# Fitting a nanobody to a helical surface of an antitoxin domain

The surface this binder covers is mostly helical, with aromatic and small hydrophobic side chains lying among charged ones. It belongs to an antitoxin Xre/MbcA/ParS-like toxin-binding domain-containing protein from Xanthomonadaceae. The binder is a nanobody of 125 residues.

Target sequence: MKYGIVRQIANLAFQLDDNPEHVYRWITDEHVPALGDRRPIELIWEDQGELVLSFLSDLIGRNAPSTASSAGCDHSKRVSSPDIPQTQRAPSLA

Starting nanobody: QVQLVESGGGVVQTGDSLMLSCTVSGHISSIAGMGWFRQTPRKQREFVAAIFELIDSTIYGNSVKGRFTVSRDNAKNMVYLRMNSLKPEDTAVYFCAVSEKPSTAVRNPDVWDYWGQGTQVTVSS

The two are predicted to dock like this:
Amino acid sequence: MKYGIVRQIANLAFQLDDNPEHVYRWITDEHVPALGDRRPIELIWEDQGELVLSFLSDLIGRNAPSTASSAGCDHSKRVSSPDIPQTQRAPSLA
Amino acid sequence: QVQLVESGGGVVQTGDSLMLSCTVSGHISSIAGMGWFRQTPRKQREFVAAIFELIDSTIYGNSVKGRFTVSRDNAKNMVYLRMNSLKPEDTAVYFCAVSEKPSTAVRNPDVWDYWGQGTQVTVSS
Repeated sequence: MKYGIVRQIANLAFQLDDNPEHVYRWITDEHVPALGDRRPIELIWEDQGELVLSFLSDLIGRNAPSTASSAGCDHSKRVSSPDIPQTQRAPSLA
Repeated sequence: QVQLVESGGGVVQTGDSLMLSCTVSGHISSIAGMGWFRQTPRKQREFVAAIFELIDSTIYGNSVKGRFTVSRDNAKNMVYLRMNSLKPEDTAVYFCAVSEKPSTAVRNPDVWDYWGQGTQVTVSS
């Protein structure tokens, strides 16, 4: 099995939680309701890892300024706690 | 038919560095984890370090974090443990271990499928 998509998923998850054990547990053991109550590793092995990527990308986008609300010229707003990954990991992490 | 052979152990002084190597040979279908444990007389094996191959990341036991580094060379089927700032408390037999299956319980010796015979590290005060 190629590890490419798994490592992409891990990299996104690390943006939410920099603890390798939490990221590993989330990928291998956690059932995620938004993914049909399946574990990310199951989706990856069924060649559906892109669903996990999309889920994480969407979650990361919720923690960043919306492009629609940034129609002003100021700049994108950051989440209020930048670089505090221990407070969040992928949705099942917190 | 899977064999793990540790090397690089020996007697060193407090504050020294030492690198252990582990050669993995034989037929193994996949490697999910590579790691190191240590054991002193009358104690259970203590987790030292592991590589989560799936996510290309590492974890360490609290007593060695910041001093030890685990790494691997997949082309050579080698696992390494670099030990810096050694203390007498690091005196132990060090074992290399490999798992074929992903597991979050890597600190538990029972989840590891293959073990080496161990190499002695002795740190003199």

All structures and outcomes here are computed predictions, with no affinity measurements behind them. Residues are numbered sequentially along each chain, without an antibody numbering scheme.

At the start, the nanobody's CDR2 loop supplies most of the contact. Its F52, L54 and I55 gather around target Y24, while its E53 and D56 meet target R7. From CDR3, P102 and T104 also lie against target Y24, and R107 forms a salt bridge with target E21. Each design is made from, and compared with, the best one so far, called the template.

## S103→L

What happens when a small polar residue in CDR3 becomes leucine?

Prediction: S103→L ranks lower than the template. The serine only grazes target Y24, and the mutant cannot be placed reliably on the target, so contacts do not explain the loss. Serine stays.

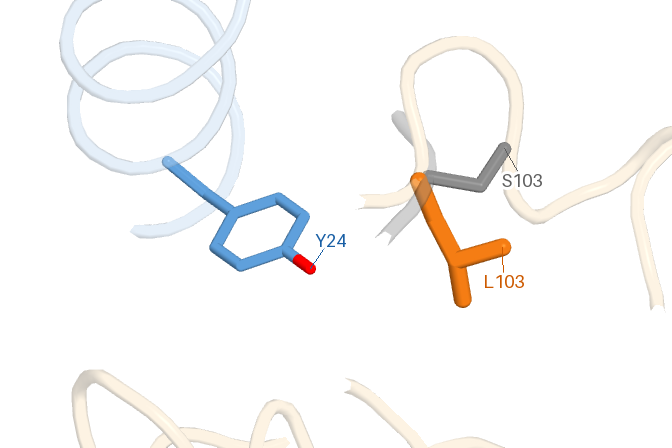
Close-up of S103→L beside target Y24, with the old side chain in gray, the new one in orange and the target in blue. The close-ups each come from a single predicted structure, whose polar contacts are dashed; the text counts only contacts that most of the models share.

## F52→L

How does CDR2 respond to trading an aromatic ring for a smaller, branched side chain?

Prediction: F52→L improves predicted binding and becomes the template. Phenylalanine lies against target P20, E21 and Y24, whereas leucine keeps only Y24. Other binder residues fill in: I55 reaches target P20, R107 rests on target E21, and I31 gains a backbone hydrogen bond to target Y3. The smaller residue may let its neighbours settle more comfortably.

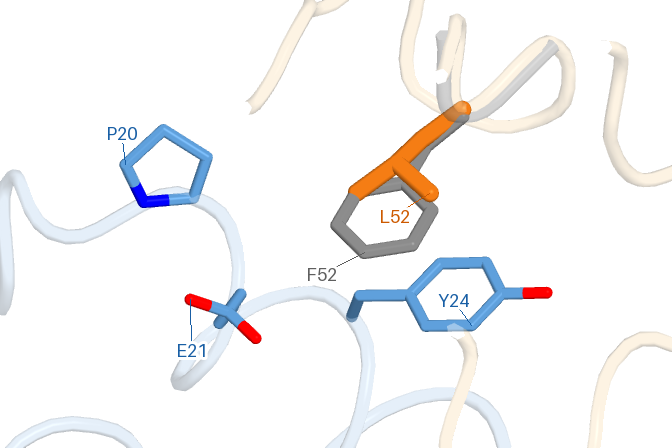
F52→L with target P20, E21 and Y24.

## L52→Y

What does tyrosine do at the same position?

Prediction: With L52→Y, predicted binding is far weaker. Leucine rests on target Y24, but the tyrosine design has no dependable bound arrangement. Both aromatic residues rank below leucine, which suggests that a ring is too bulky here.

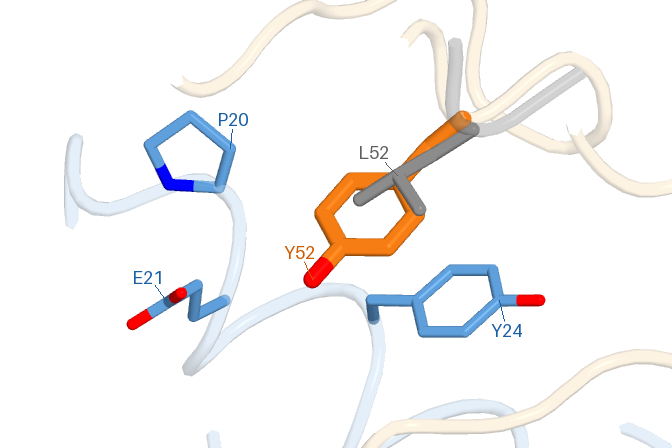
L52→Y with target P20, E21 and Y24.

## L54→Y

How does tyrosine compare with the other leucine in CDR2?

Prediction: L54→Y ranks far lower. The leucine nestles among target Y3, V6 and Y24, and the mutant's position on the target is uncertain. A rigid ring with a polar tip probably fits this hydrophobic patch poorly.

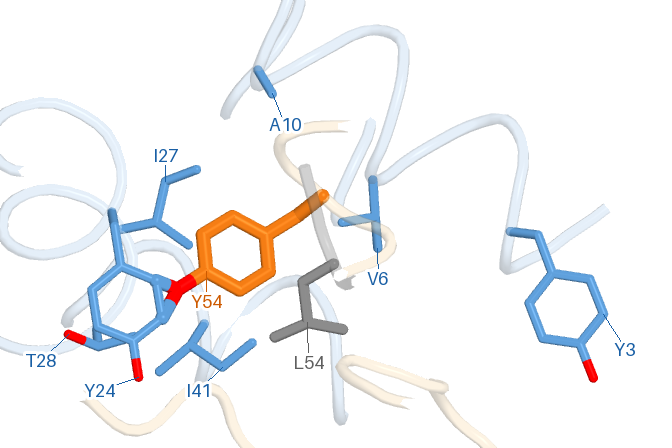
L54→Y among target residues including Y3, V6, Y24 and I41.

## D56→E

What follows from lengthening an acidic CDR2 side chain by one carbon?

Prediction: D56→E lowers predicted affinity. Aspartate lies against target R7, and glutamate adds a salt bridge to that contact. Binder L54 and I55 also reach target I27 and F14, respectively. However, binder E53 loses both its salt bridge and its backbone hydrogen bond to R7, and binder I31 loses its bond to target Y3. The new charge pair seems to displace a more useful one.

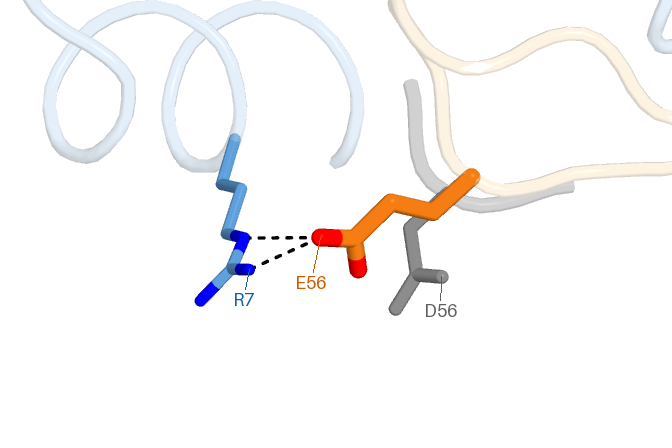
D56→E beside target R7.

## I55→F

What is the effect of a larger hydrophobic residue in the middle of CDR2?

Prediction: The modelled interaction gets much weaker with I55→F. Isoleucine fits between target A10, P20 and Y24, while the phenylalanine design finds no convincing placement. The space may be too tight for a ring.

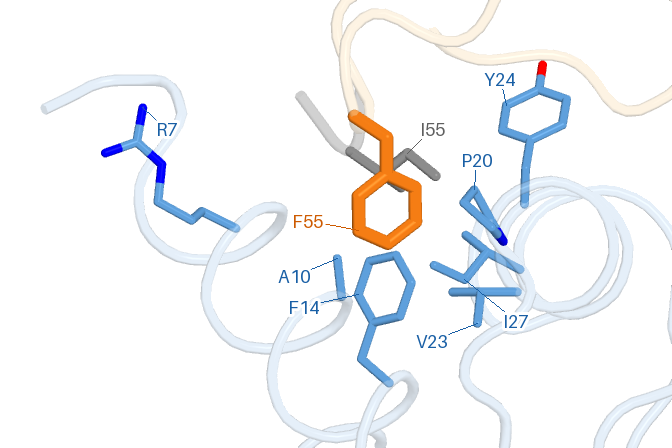
I55→F among target residues including A10, F14, P20 and Y24.

## P102→N

What changes when a CDR3 proline gives way to a polar amide?

Prediction: P102→N ranks higher and is carried forward. In the template, proline only brushes target Y24 and T28. Asparagine both lies against Y24 and hydrogen-bonds to it, which plausibly explains the gain, although a freer backbone could also help. Elsewhere, binder L54 exchanges target Y3 for I27, and binder I31 gives up its bond to Y3.

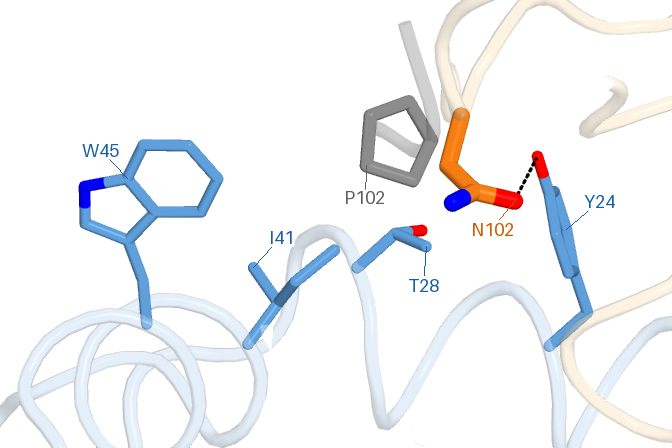
P102→N with target Y24, T28, I41 and W45.

## I55→L

Does it matter where the side chain at binder position 55 branches?

Prediction: I55→L sharply reduces predicted binding. Isoleucine touches target A10, P20 and Y24, but leucine yields no trustworthy complex. The two residues match in size and are similarly hydrophobic, so shape is the likely cause: isoleucine branches one carbon closer to the backbone.

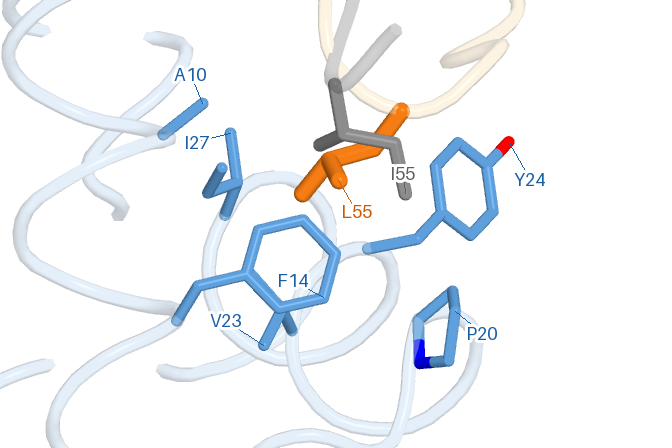
I55→L among target residues including A10, P20, V23 and Y24.

## G33→N

What comes of giving a CDR1 glycine a side chain?

Prediction: Predicted binding is far stronger with G33→N, which joins the template. Glycine has no lasting contact with the target, whereas asparagine hydrogen-bonds to target Y24. Binder L54 lets go of target I27, and binder V106 of Y24. The gain could come from the new bond, from filling space, or from steadying a loop that glycine leaves flexible.

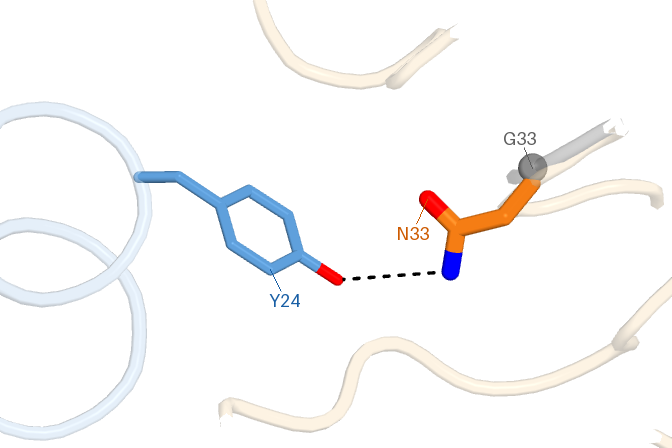
G33→N beside target Y24.

## S103→F

How does an aromatic ring fare next to the binder's new N102?

Prediction: S103→F ranks far below the template. By now the serine makes a backbone hydrogen bond to target Y24. Phenylalanine keeps it, adds another to target T28 and presses against target Y24, T28 and W45, while binder D56 gains a salt bridge to target R7.

However, binder N102 loses both its hydrogen bond and its packing with Y24, and binder E53 loses its backbone bond to R7. The added contacts apparently cannot make up for those disturbed.

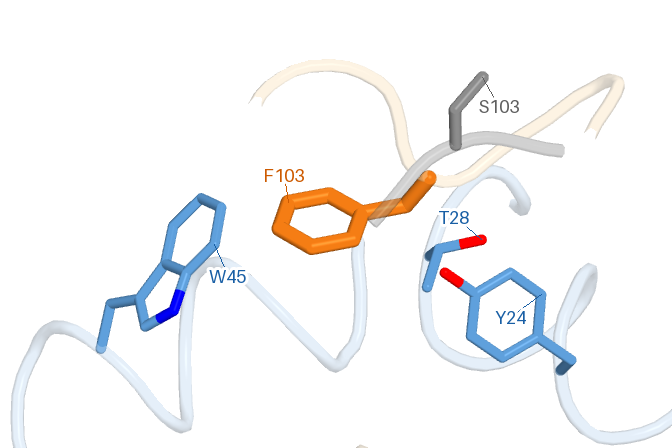
S103→F with target Y24, T28 and W45.

## E53→S

What if the CDR2 glutamate becomes short and neutral?

Prediction: Predicted affinity is much lower for E53→S. Glutamate holds target R7 through a salt bridge and a backbone hydrogen bond, and serine keeps no consistent target contact. Binder R72 is no longer near the like-charged R7, but any relief from repulsion seems small beside the lost pairing.

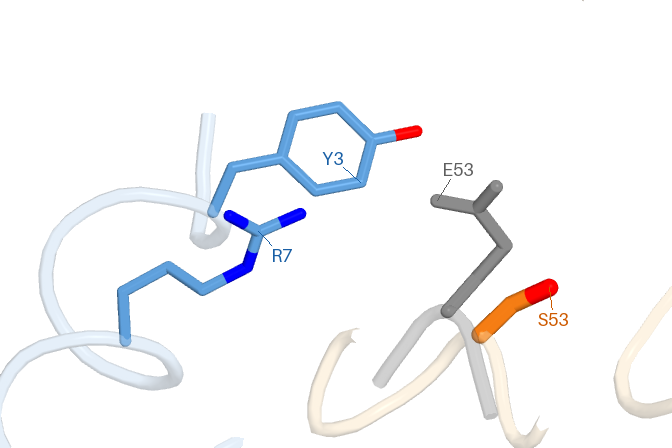
E53→S with target Y3 and R7.

## I55→R

How does a long, positively charged residue behave at binder position 55?

Prediction: I55→R makes the modelled interaction far weaker. Isoleucine's contacts with target A10, P20 and Y24 vanish, arginine finds no stable partner, and the nanobody sits differently. Burying a charge in this largely nonpolar spot is probably too costly.

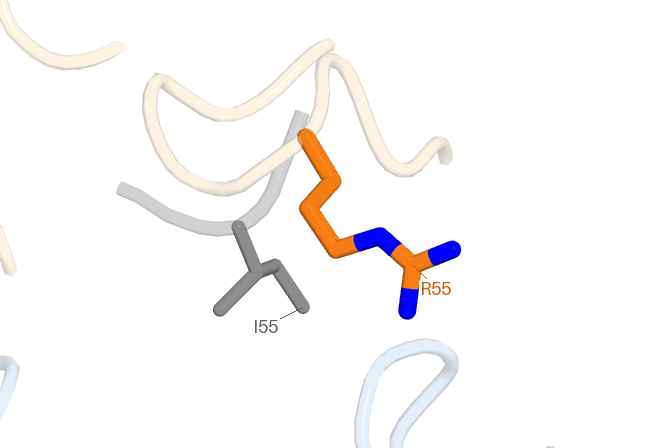
I55→R, with the template overlaid on the mutant's pose and no target residues drawn.

## I55→V

What about valine, which branches like isoleucine but has one carbon fewer?

Prediction: I55→V ranks lower. Valine keeps target Y24 but touches F14 and V23 in place of A10 and P20. Binder E53 loses its backbone bond to target R7, and binder R107 comes near the like-charged target R25. The drop is milder than with leucine, suggesting that the branch point matters most and the extra carbon completes the fit.

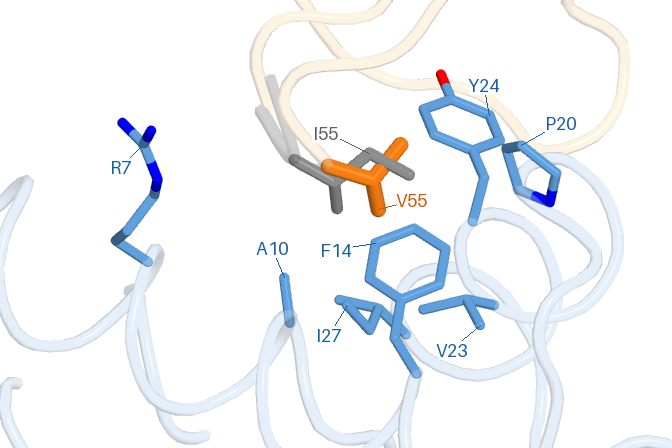
I55→V among target residues including A10, F14, P20, V23 and Y24.

## D56→W

What happens when tryptophan replaces the aspartate beside target R7?

Prediction: D56→W greatly weakens predicted binding. Tryptophan keeps the contact with R7 and extends to target V6, but binder E53 loses its backbone bond to R7, and binder L54 shifts from target I41 to I27. Both larger residues tried at position 56 disrupt that E53 bond, so aspartate may suit the site by leaving room for it.

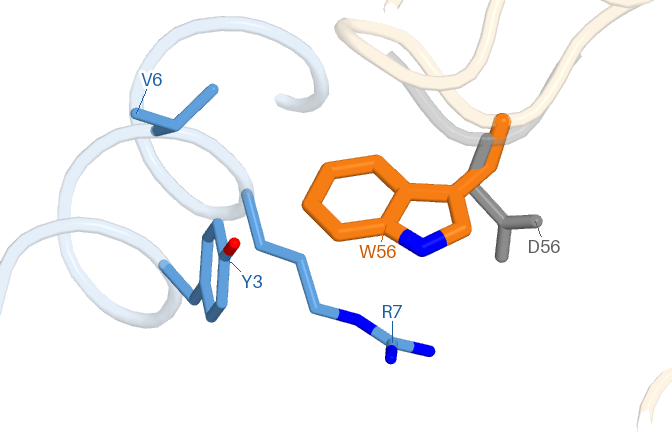
D56→W with target Y3, V6 and R7.

## N33→M

How does a flexible, nonpolar side chain compare with the CDR1 asparagine?

Prediction: N33→M leaves predicted binding essentially unchanged, and the template keeps asparagine. The hydrogen bond to target Y24 gives way to a glancing touch. Binder E53 gains contact with target Y3 and binder T104 bonds to target D29, which may compensate. The advantage over glycine could therefore owe more to having a side chain than to one particular bond.

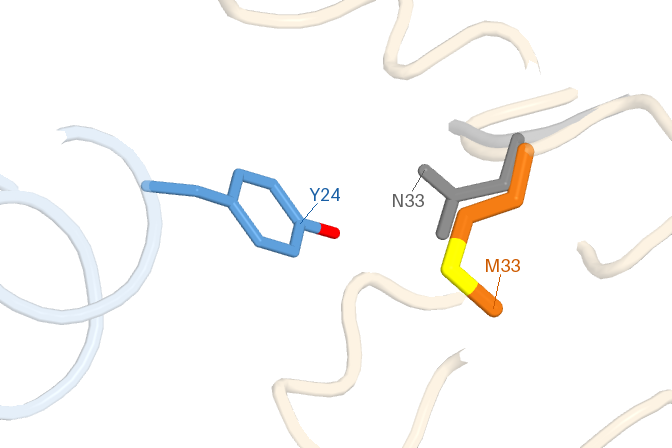
N33→M beside target Y24.

## T104→A

What does trimming a CDR3 threonine to alanine do?

Prediction: T104→A ranks about level with the template and is not carried forward. Both residues rest against target R25 and D29, so threonine's hydroxyl and extra carbon appear dispensable.

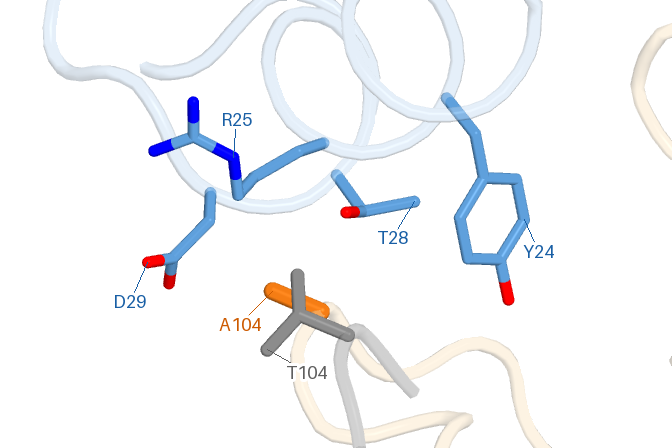
T104→A with target Y24, R25, T28 and D29.

## L54→H

How does binder position 54 take to a ring smaller than tyrosine's?

Prediction: With L54→H, predicted affinity is far lower. Leucine now contacts target V6, Y24 and I41, and the histidine design cannot be positioned with any certainty. Together with the tyrosine result, this points to a preference for an aliphatic side chain over a ring bearing polar atoms.

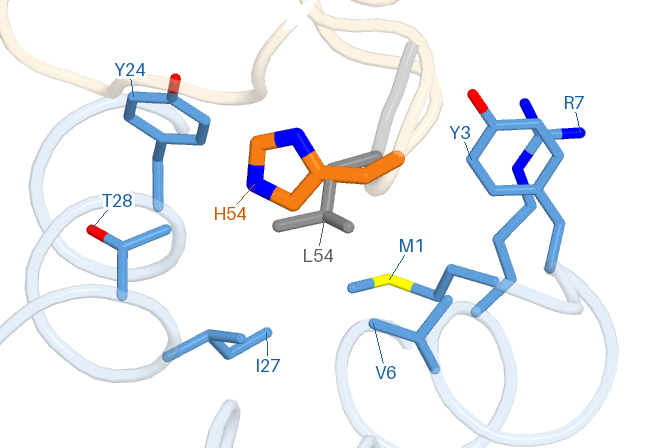
L54→H overlaid on the template's pose, with target residues including Y3, V6, Y24 and I27.

## I55→F, with N33 and N102 present

How does phenylalanine fare now that the template carries both new asparagines?

Prediction: I55→F again ranks far lower. Isoleucine still sits against target A10, P20 and Y24, and the mutant again lacks a reliable bound structure. Gains in the other loops do not seem to loosen the demands on this position.

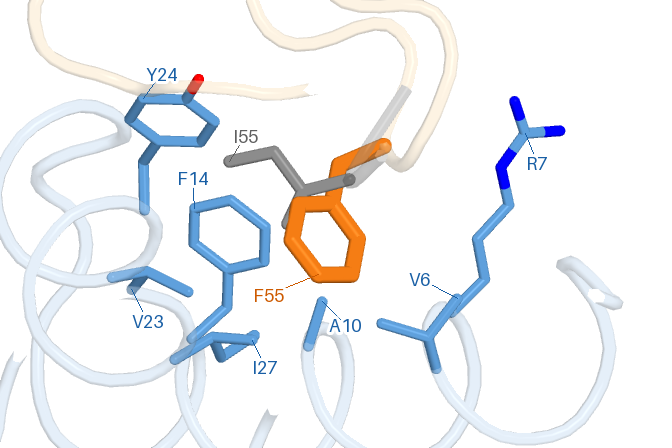
I55→F overlaid on the template's pose, with target residues including A10, F14, V23 and Y24.

## S103→G

What if binder position 103 has no side chain at all?

Prediction: The modelled interaction is about as strong with S103→G as without it, so serine stays. Glycine preserves the backbone hydrogen bond to target Y24, which needs no serine side chain. Since leucine and phenylalanine both rank lower, small size appears to be what counts.

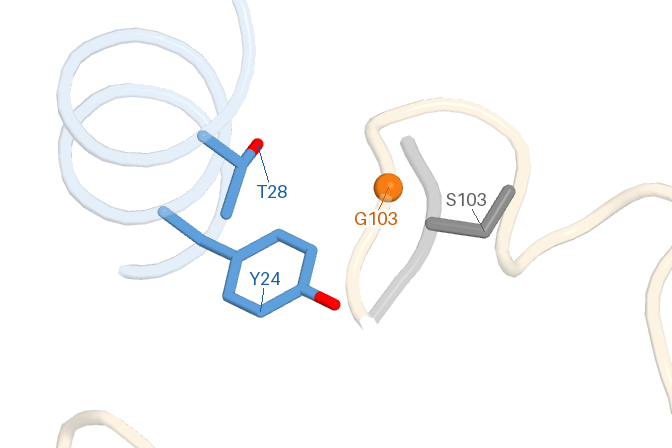
S103→G with target Y24 and T28.

## G33→N + F52→L + P102→N

The best design overall combines these three mutations. It ranks far higher than the starting nanobody, and its interface is predicted with confidence.

Final nanobody: QVQLVESGGGVVQTGDSLMLSCTVSGHISSIANMGWFRQTPRKQREFVAAILELIDSTIYGNSVKGRFTVSRDNAKNMVYLRMNSLKPEDTAVYFCAVSEKNSTAVRNPDVWDYWGQGTQVTVSS

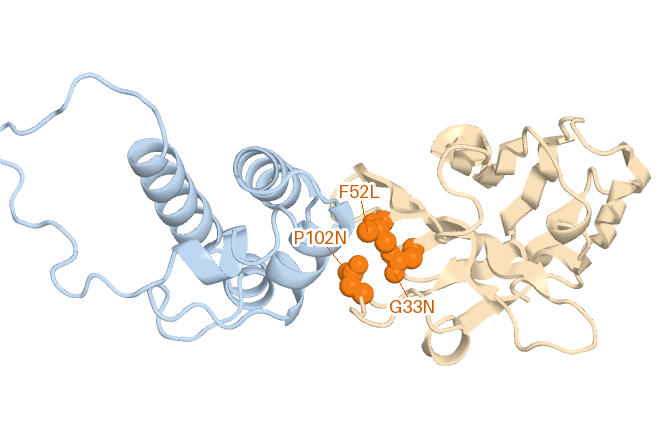
The whole complex, with the target in pale blue, the binder in pale orange and the side chains of G33→N + F52→L + P102→N as orange spheres.

## What this target wants from a binder

The predictions favor a binder that surrounds target Y24 with aliphatic packing from CDR2 and hydrogen bonds from CDR1 and CDR3. In CDR2, that means leucine at 52 and 54 and isoleucine at 55, where even close relatives rank lower. In the other loops, they favor asparagine at 102, asparagine or methionine over glycine at 33, and a small residue at 103. Position 104 accepts threonine or alanine.

At target R7, the favored arrangement is binder E53 making both a salt bridge and a backbone hydrogen bond, with a short aspartate at 56.

The predictions argue against rings at binder positions 52, 54 and 55, a positive charge at 55, and extra bulk at 56 or 103. They also discourage adding contacts at the expense of those that binder E53 and N102 already make.